# Fitting a nanobody to a Thermococcus metallopeptidase

How can a binder cover greasy helical side chains while accommodating the acidic groups around them? This site on a Thermococcus M67 family metallopeptidase poses that problem to a nanobody.

Target: MRLVIRQDDLKEIIKMTERSAVEVCGFLFGRREGNDFIVEEIRFIPNRLNSPTAFEMEPLEMVKAIDGAEERGLGVVGIFHSHLKCPPRPSGRDLKGMRLWPVVWLIVTSKGEVRAWILKEGKVEAVEVEDEVDSVRGDIEELAKSVRRGMFNGGGTEKELEELRIEAHAQRELD

Starting nanobody: DVQLVESGGGLVQPGGSLRLSCAASESIASIPILAWYRQGPGEQRELVAVIINPRSPSYADSVKGRFTISRDNAKNMVYLLMSNLRPEDTAVYYCNRPRREPWGQGTQVTVSS

Predicted structure:
């Protein structure tokens, strides 16, 4: 299971996260092909809370964005938001949202860490993040530094949450 | 697929009130967004009010302070309470999930001056 996202779009989310004193959030629009969630468009939505520790997308802007994407033949394949001081793992608030939005949840930190998650059958599972480079001559090392794949066998159990904490300690390392 | 059926429209005087209802054929408890749209004569359909599960409403500027959206997940109902109605509110009103075809028949609201 993979989230496939253009490198430039992912860089924009990271850049906006670094520039913001509050959590940023928005939609990943695209389509599903087999086990791949293909992101074709990103859309930032205003964070109604204006908070460094929580987000809530402005509801009217959410619907306008979804309706507009539908007119372009695109669906919601994911939701993204930032963590300014926390690891790129679902919070308790995020888990409540994931029940209502059973799509990919992309979490980006102010350090440029990137992880993706989905709730399947009551379990939080890691989703592989695959970034597409429009240029085949792109520097692979630079690309790896801007994107870090996170893969966890997680879920709603205490043991699965402990596994997420263990993976957090492994630290995202750029070589 | 969830079918949504609108009702409660009618003819009302300016300044009057109406309550629109939207009955769902199946549970709405897991539906994150429900909305009311309207389409006036010769106009494009426009978004009027949104409610995020369970109770986060938002409104178009043209109706803010006059309309109230609510949802009752236990009864599979969505409501639009319209107050201080104006001739400009004359439209067919639709209840739907974003991006979902087909649309219902809607319910006509006519505010005659």
């Amino acid at each position: 299971m993979r989230l496939v996202i253009r490198q430039d779009d992912l860089k924009e989310i990271i850049k906006m996260t670094e520039r913001s004193a509050v959590e940023v959030c928005g939609f990943l629009f695209g389509r599903r092909e087999g086990n791949d969630f293909i992101v074709e468009e990103i859309r930032f939505i205003p964070n109604r809370l204006n908070s460094p520790t929580a987000f809530e997308m402005e509801p009217l802007e959410m619907v306008k964005a979804i309706d507009g994407a539908e007119e372009r033949g695109l669906g919601v394949v994911g939701i993204f938001h930032s963590h300014l001081k926390c690891p790129p793992r679902p919070s308790g608030r995020d888990l409540k949202g994931m029940r209502l939005w059973p799509v990919v949840w992309l979490i980006v930190t102010s350090k440029g860490e990137v992880r993706a998650w989905i709730l399947k059958e009551g379990k939080v599972e890691a989703v592989e993040v695959e970034d597409e480079v429009d240029s085949v001559r792109g520097d692979i090392e630079e690309l790896a530094k801007s994107v870090r794949r996170g893969m966890f066998n997680g879920g709603g159990t205490e043991k699965e949450l402990e596994e997420l904490r263990i993976e957090a300690h492994a630290q995202r390392e750029l070589d | 697929d969830v079918q949504l059926v609108e009702s409660g429209g009618g003819l009302v005087q300016p300044g009057g009130s109406l309550r629109l209802s939207c009955a769902a054929s199946e549970s709405i408890a897991s539906i994150p967004i429900l909305a009311w749209y309207r389409q006036g004569p010769g106009e494009q359909r426009e978004l009027v009010a949104v409610i995020i599960n369970p109770r986060s409403p938002s409104y178009a500027d043209s109706v803010k302070g006059r309309f109230t959206i609510s949802r009752d997940n236990a009864k599979n109902m969505v409501y639009l309470l319209m107050s201080n109605l104006r001739p400009e509110d004359t439209a067919v009103y639709y209840c739907n999930r974003p991006r979902r075809e087909p649309w219902g028949q809607g319910t006509q609201v006519t505010v005659s001056s």

All structures and binding effects here are computed, with no experimental measurement behind them. Numbering is sequential along each chain rather than by antibody convention. Substitutions are always in the binder, and a variant replaces the working design only if it ranks higher.

## 1. Variant one

Problem: What follows from Ile33 to Glu (CDR1) with Pro57 to Glu (CDR2)?

Solution: The modelled interaction gets weaker. Ile33 lies against target Met62, Val63 and Trp101; glutamate loses Met62 and probably suits these nonpolar surroundings poorly. Position 57 keeps its backbone hydrogen bond to target Arg48.

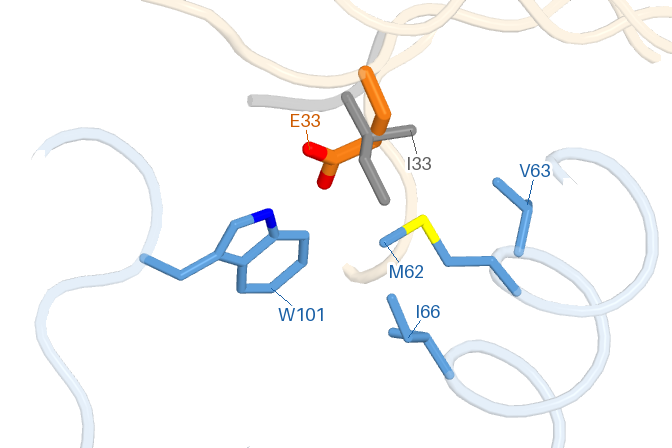
Ile33 to Glu near target Met62, Val63 and Trp101, with the old side chain gray, the new orange and the target blue. These views use one predicted model apiece and draw its polar contacts as dashes; the text goes by what most predictions agree on, which may be fewer bonds.

## 2. Variant two

Problem: How do Asn53 to Arg and Ser58 to Asp fare in CDR2?

Solution: They rank far lower, with no reliable placement of the binder. Asn53 normally touches target Leu100, and Ser58 hydrogen-bonds to target Glu58. Aspartate might repel that glutamate, though arginine could also contribute.

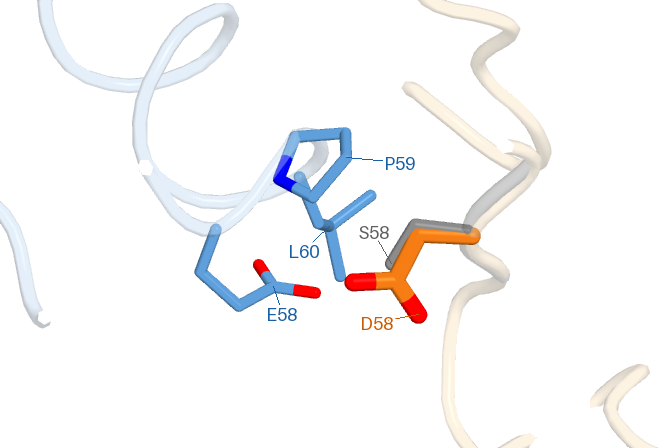
Ser58 to Asp, overlaid on the earlier pose beside target Glu58, Pro59 and Leu60.

## 3. Variant three

Problem: What about Val50 to Tyr (CDR2) with Pro98 to Thr (CDR3)?

Solution: The pair is computed to be strongly unfavorable, leaving the binding geometry uncertain. Val50 nestles against target Pro59, Leu60 and Val63, where tyrosine may be too bulky. Threonine replaces a rigid ring resting on target Val63 and Ile66.

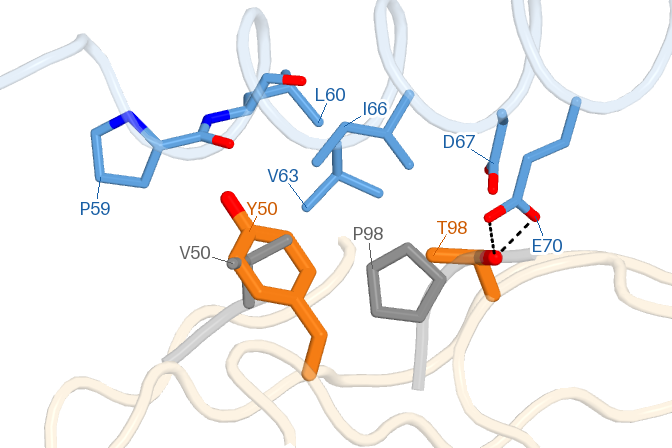
Val50 to Tyr and Pro98 to Thr near target Pro59, Leu60, Val63 and Ile66.

## 4. Variant four

Problem: What do Ser30 to Ile (CDR1) and Arg99 to Tyr (CDR3) do?

Solution: They are predicted to be neutral. Position 30 still only grazes target Leu100. Tyrosine trades contact with target Ile66 for Asp67, retaining the backbone hydrogen bond to Asp67. Binder Ser56 loses its bond to target Glu56.

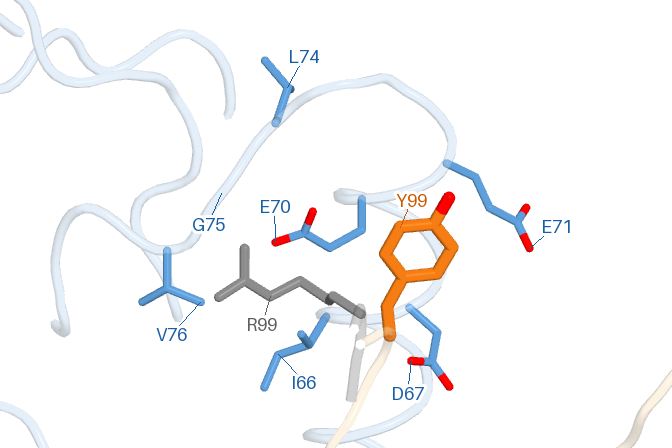
Arg99 to Tyr near target Ile66, Asp67 and Glu70.

## 5. Variant five

Problem: How does Ser56 to Asn (CDR2) combine with Arg99 to Lys?

Solution: Predicted affinity is about unchanged. Asparagine preserves the hydrogen bond to target Glu56. Lysine leaves target Ile66 and Glu70 and forms a salt bridge with Glu71, without evident net benefit.

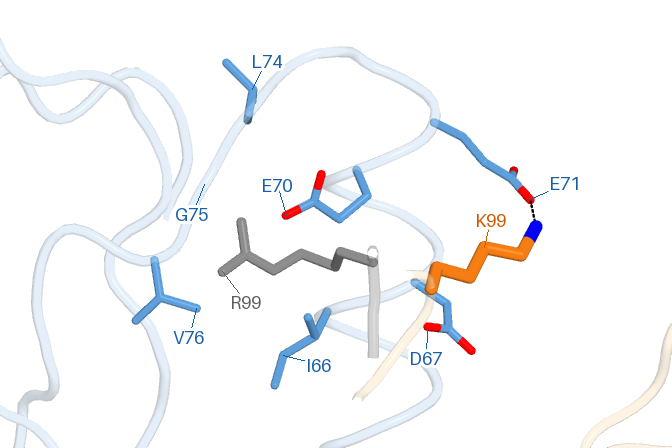
Arg99 to Lys near target Asp67, Glu70 and Glu71.

## 6. Variant six

Problem: What comes of Pro32 to Met (CDR1) with Pro57 to Tyr?

Solution: Predicted affinity decreases. Methionine adds target Leu100 to the existing Trp101 contact, but binder Asn53 loses Leu100. Tyr57 keeps the backbone bond to target Arg48, so the contacts offer no clear explanation.

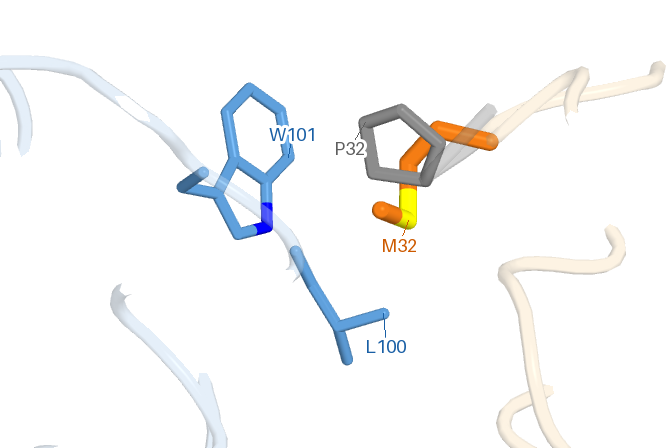
Pro32 to Met beside target Leu100 and Trp101.

## 7. Variant seven

Problem: What results from Pro57 to Thr with Arg99 to Gly?

Solution: The modelled interaction gets stronger, making this the working design. Both backbone hydrogen bonds persist, and binder Ser56 gains one to target Arg48. Glycine gives up contact with target Ile66 and Glu70, and binder Glu101 now approaches the like-charged Glu70. Added loop flexibility may outweigh those costs.

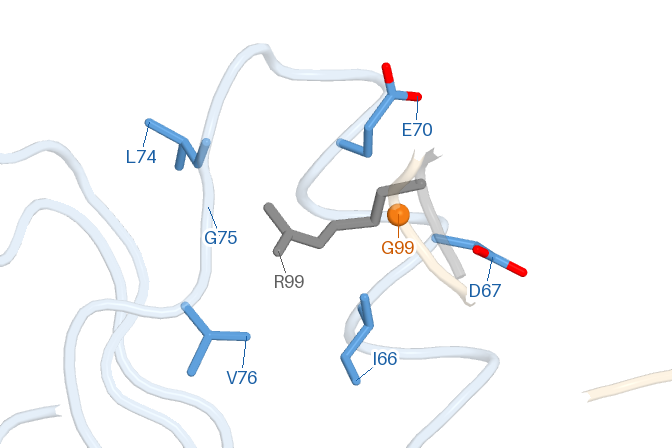
Arg99 to Gly near target Ile66, Asp67 and Glu70.

## 8. Variant eight

Problem: How does CDR3 respond to Pro98 to Leu and Glu101 to Asn?

Solution: The variant ranks much lower. Asparagine removes the like-charge pairing, but leucine keeps only target Ile66, losing Val63. Binder Gly99 also loses its bond to target Asp67, suggesting a shifted loop.

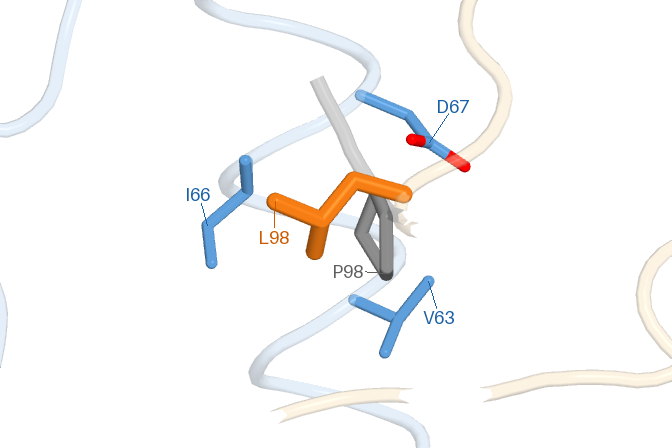
Pro98 to Leu near target Val63, Ile66 and Asp67.

## 9. Variant nine

Problem: What if Ile33 to Val accompanies Pro98 to Leu?

Solution: Predicted affinity decreases sharply. The shorter valine retains target Trp101 but misses Met62, and leucine again loses target Val63. The recurrence casts suspicion on Leu98, though it is never tested alone.

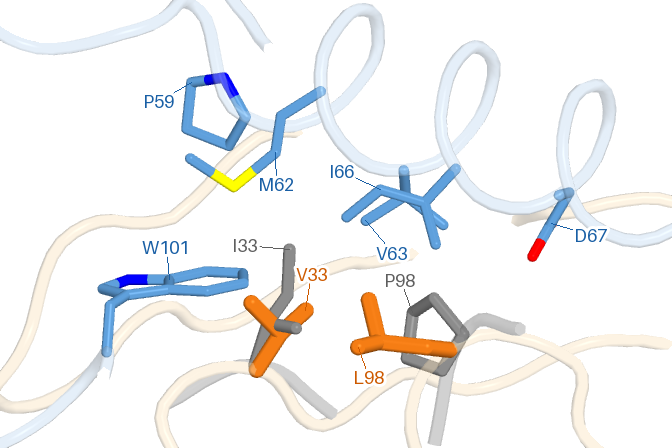
Ile33 to Val and Pro98 to Leu near target Met62, Val63, Ile66 and Trp101.

## 10. Variant ten

Problem: What is the effect of Pro32 to Phe with Val50 to Trp?

Solution: They are predicted to be highly deleterious, and no dependable complex emerges. Pro32, by now touching target Leu100 and Trp101, and Val50 are both compact. Large rings may crowd the interface, as suspected for Tyr50.

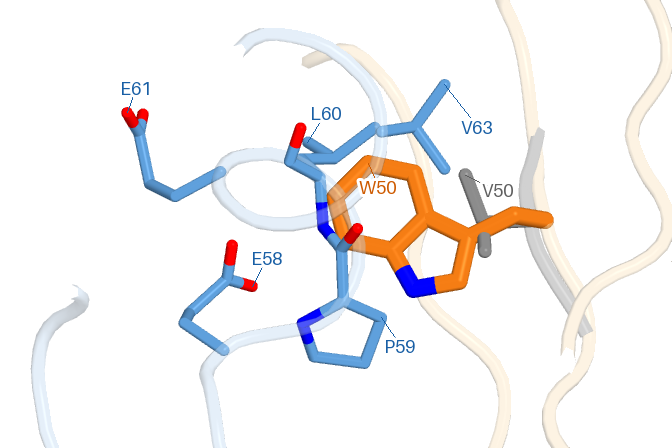
Val50 to Trp, overlaid on the earlier pose near target Pro59, Leu60 and Val63.

## 11. Variant eleven

Problem: Where do Thr57 to Ala and Tyr59 to Ile, both in CDR2, lead?

Solution: The ranking stays about level. Alanine maintains the bond to target Arg48, which uses the backbone, and position 59 merely brushes target Leu60 either way.

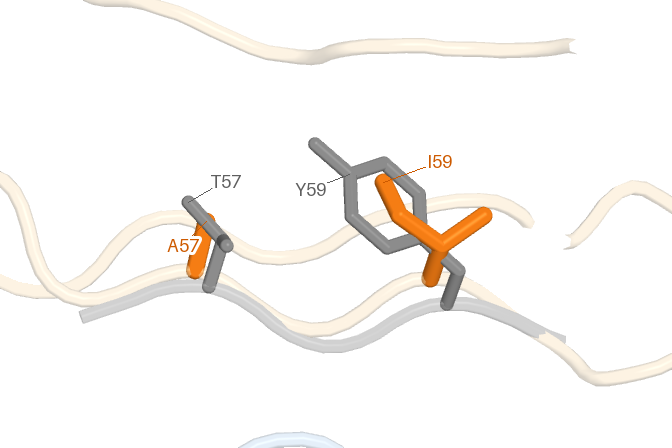
Thr57 to Ala and Tyr59 to Ile, with the old binder overlaid on the new pose and no target residue near enough to draw.

## 12. Variant twelve

Problem: How do Asn53 to Gly and Ser56 to Ile affect binding?

Solution: The pair is computed to be favorable and becomes the working design. Glycine nearly relinquishes target Leu100. Isoleucine exchanges hydrogen bonds to target Arg48 and Glu56 for packing against Glu56. Serine's bonds may be worth little in competition with water, or glycine may relax the loop.

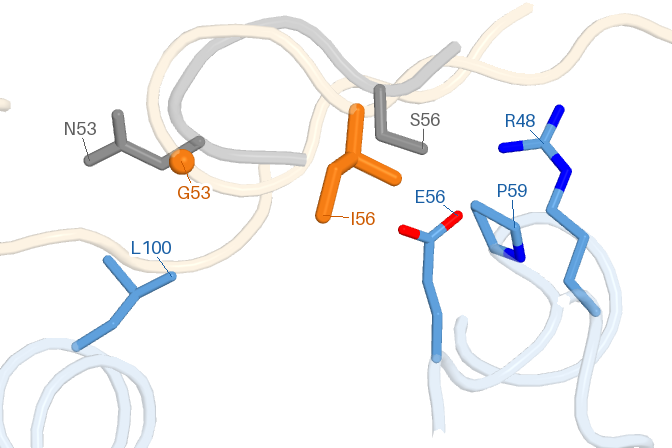
Ser56 to Ile and Asn53 to Gly near target Arg48, Glu56 and Leu100.

## 13. Variant thirteen

Problem: What happens with Thr57 to Gly and Pro98 to Asp?

Solution: The modelled interaction gets much weaker. Gly57 loses the backbone bond to target Arg48, perhaps through excess flexibility. Asp98 loses target Val63 and brings negative charge near Glu70, while binder Ile33 parts from target Met62.

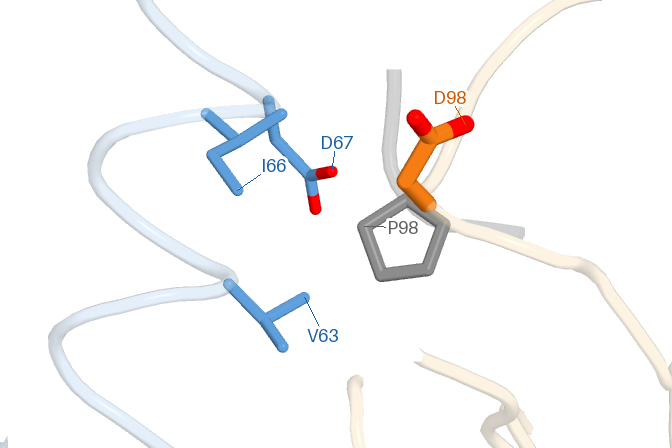
Pro98 to Asp near target Val63, Ile66 and Asp67.

## 14. Variant fourteen

Problem: What about Ile33 to Leu with Gly99 to Ser?

Solution: This variant ranks lower. Leucine keeps target Met62, Val63 and Trp101 but misses Ile66, which isoleucine reaches in the working design. Serine loses the backbone bond to target Asp67. Either loss could matter.

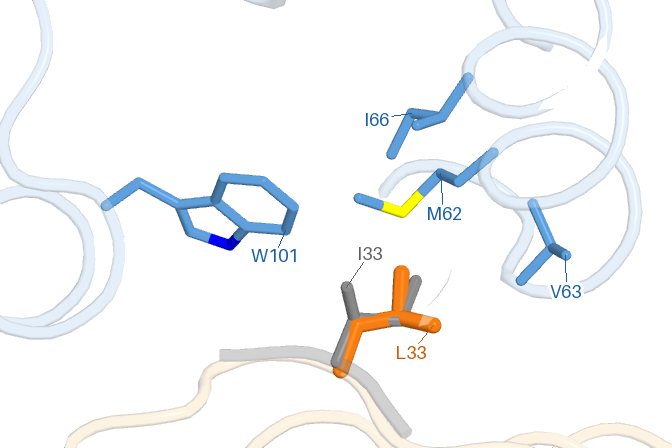
Ile33 to Leu near target Met62, Val63, Ile66 and Trp101.

## 15. Variant fifteen

Problem: What do Ile52 to Val and Pro54 to Glu do in CDR2?

Solution: They are predicted to be beneficial and are kept. Valine touches target Pro59 and Met62 as isoleucine does, and position 54 makes no lasting contact before or after. The contacts leave the gain unexplained.

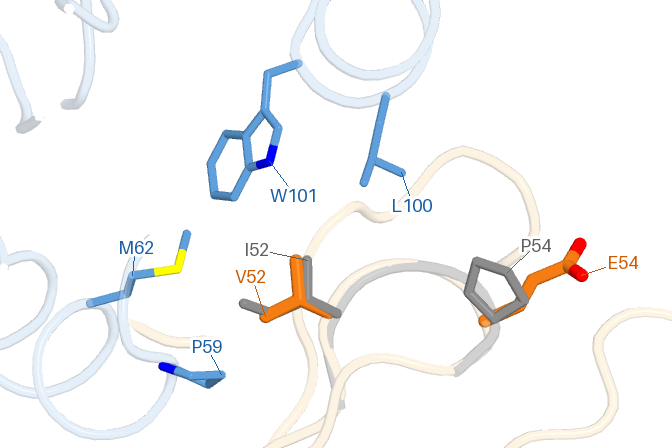
Ile52 to Val and Pro54 to Glu, shown with target Pro59, Met62, Leu100 and Trp101.

## What the predictions favor

The best design combines the substitutions of variants seven, twelve and fifteen. It ranks far above the start, with a confidently modelled interface.

Final nanobody: DVQLVESGGGLVQPGGSLRLSCAASESIASIPILAWYRQGPGEQRELVAVIVGERITSYADSVKGRFTISRDNAKNMVYLLMSNLRPEDTAVYYCNRPGREPWGQGTQVTVSS

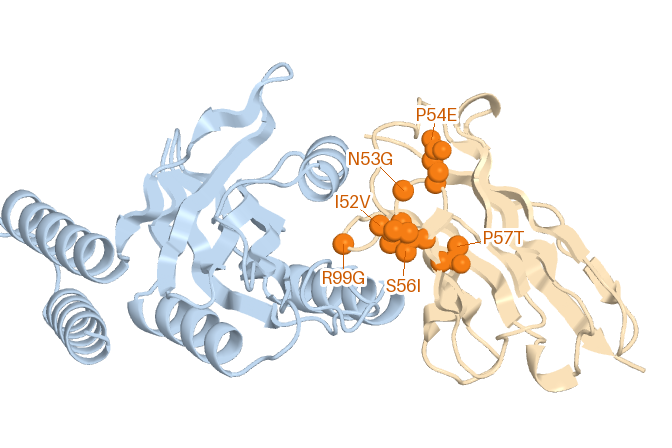
The final complex, target pale blue and binder pale orange, with changed side chains as orange spheres.

The predictions favor modestly sized nonpolar side chains over the target's Pro59, Leu60, Met62, Val63, Ile66 and Trp101. The binder supplies Pro32, Ile33, framework Leu47, Val50, Val52 and Pro98, with Ile56 against target Glu56.

Hydrogen bonds border this core: binder Tyr37 (framework) and the Gly99 backbone reach target Asp67, binder Ser58 reaches target Glu58, and the backbone at 57, as threonine or alanine, reaches target Arg48.

Because substitutions come in pairs, individual blame remains an inference. Still, the predictions argue against large aromatics at binder position 50, acids at 33, 58 or 98, and replacing Ile33 or Pro98.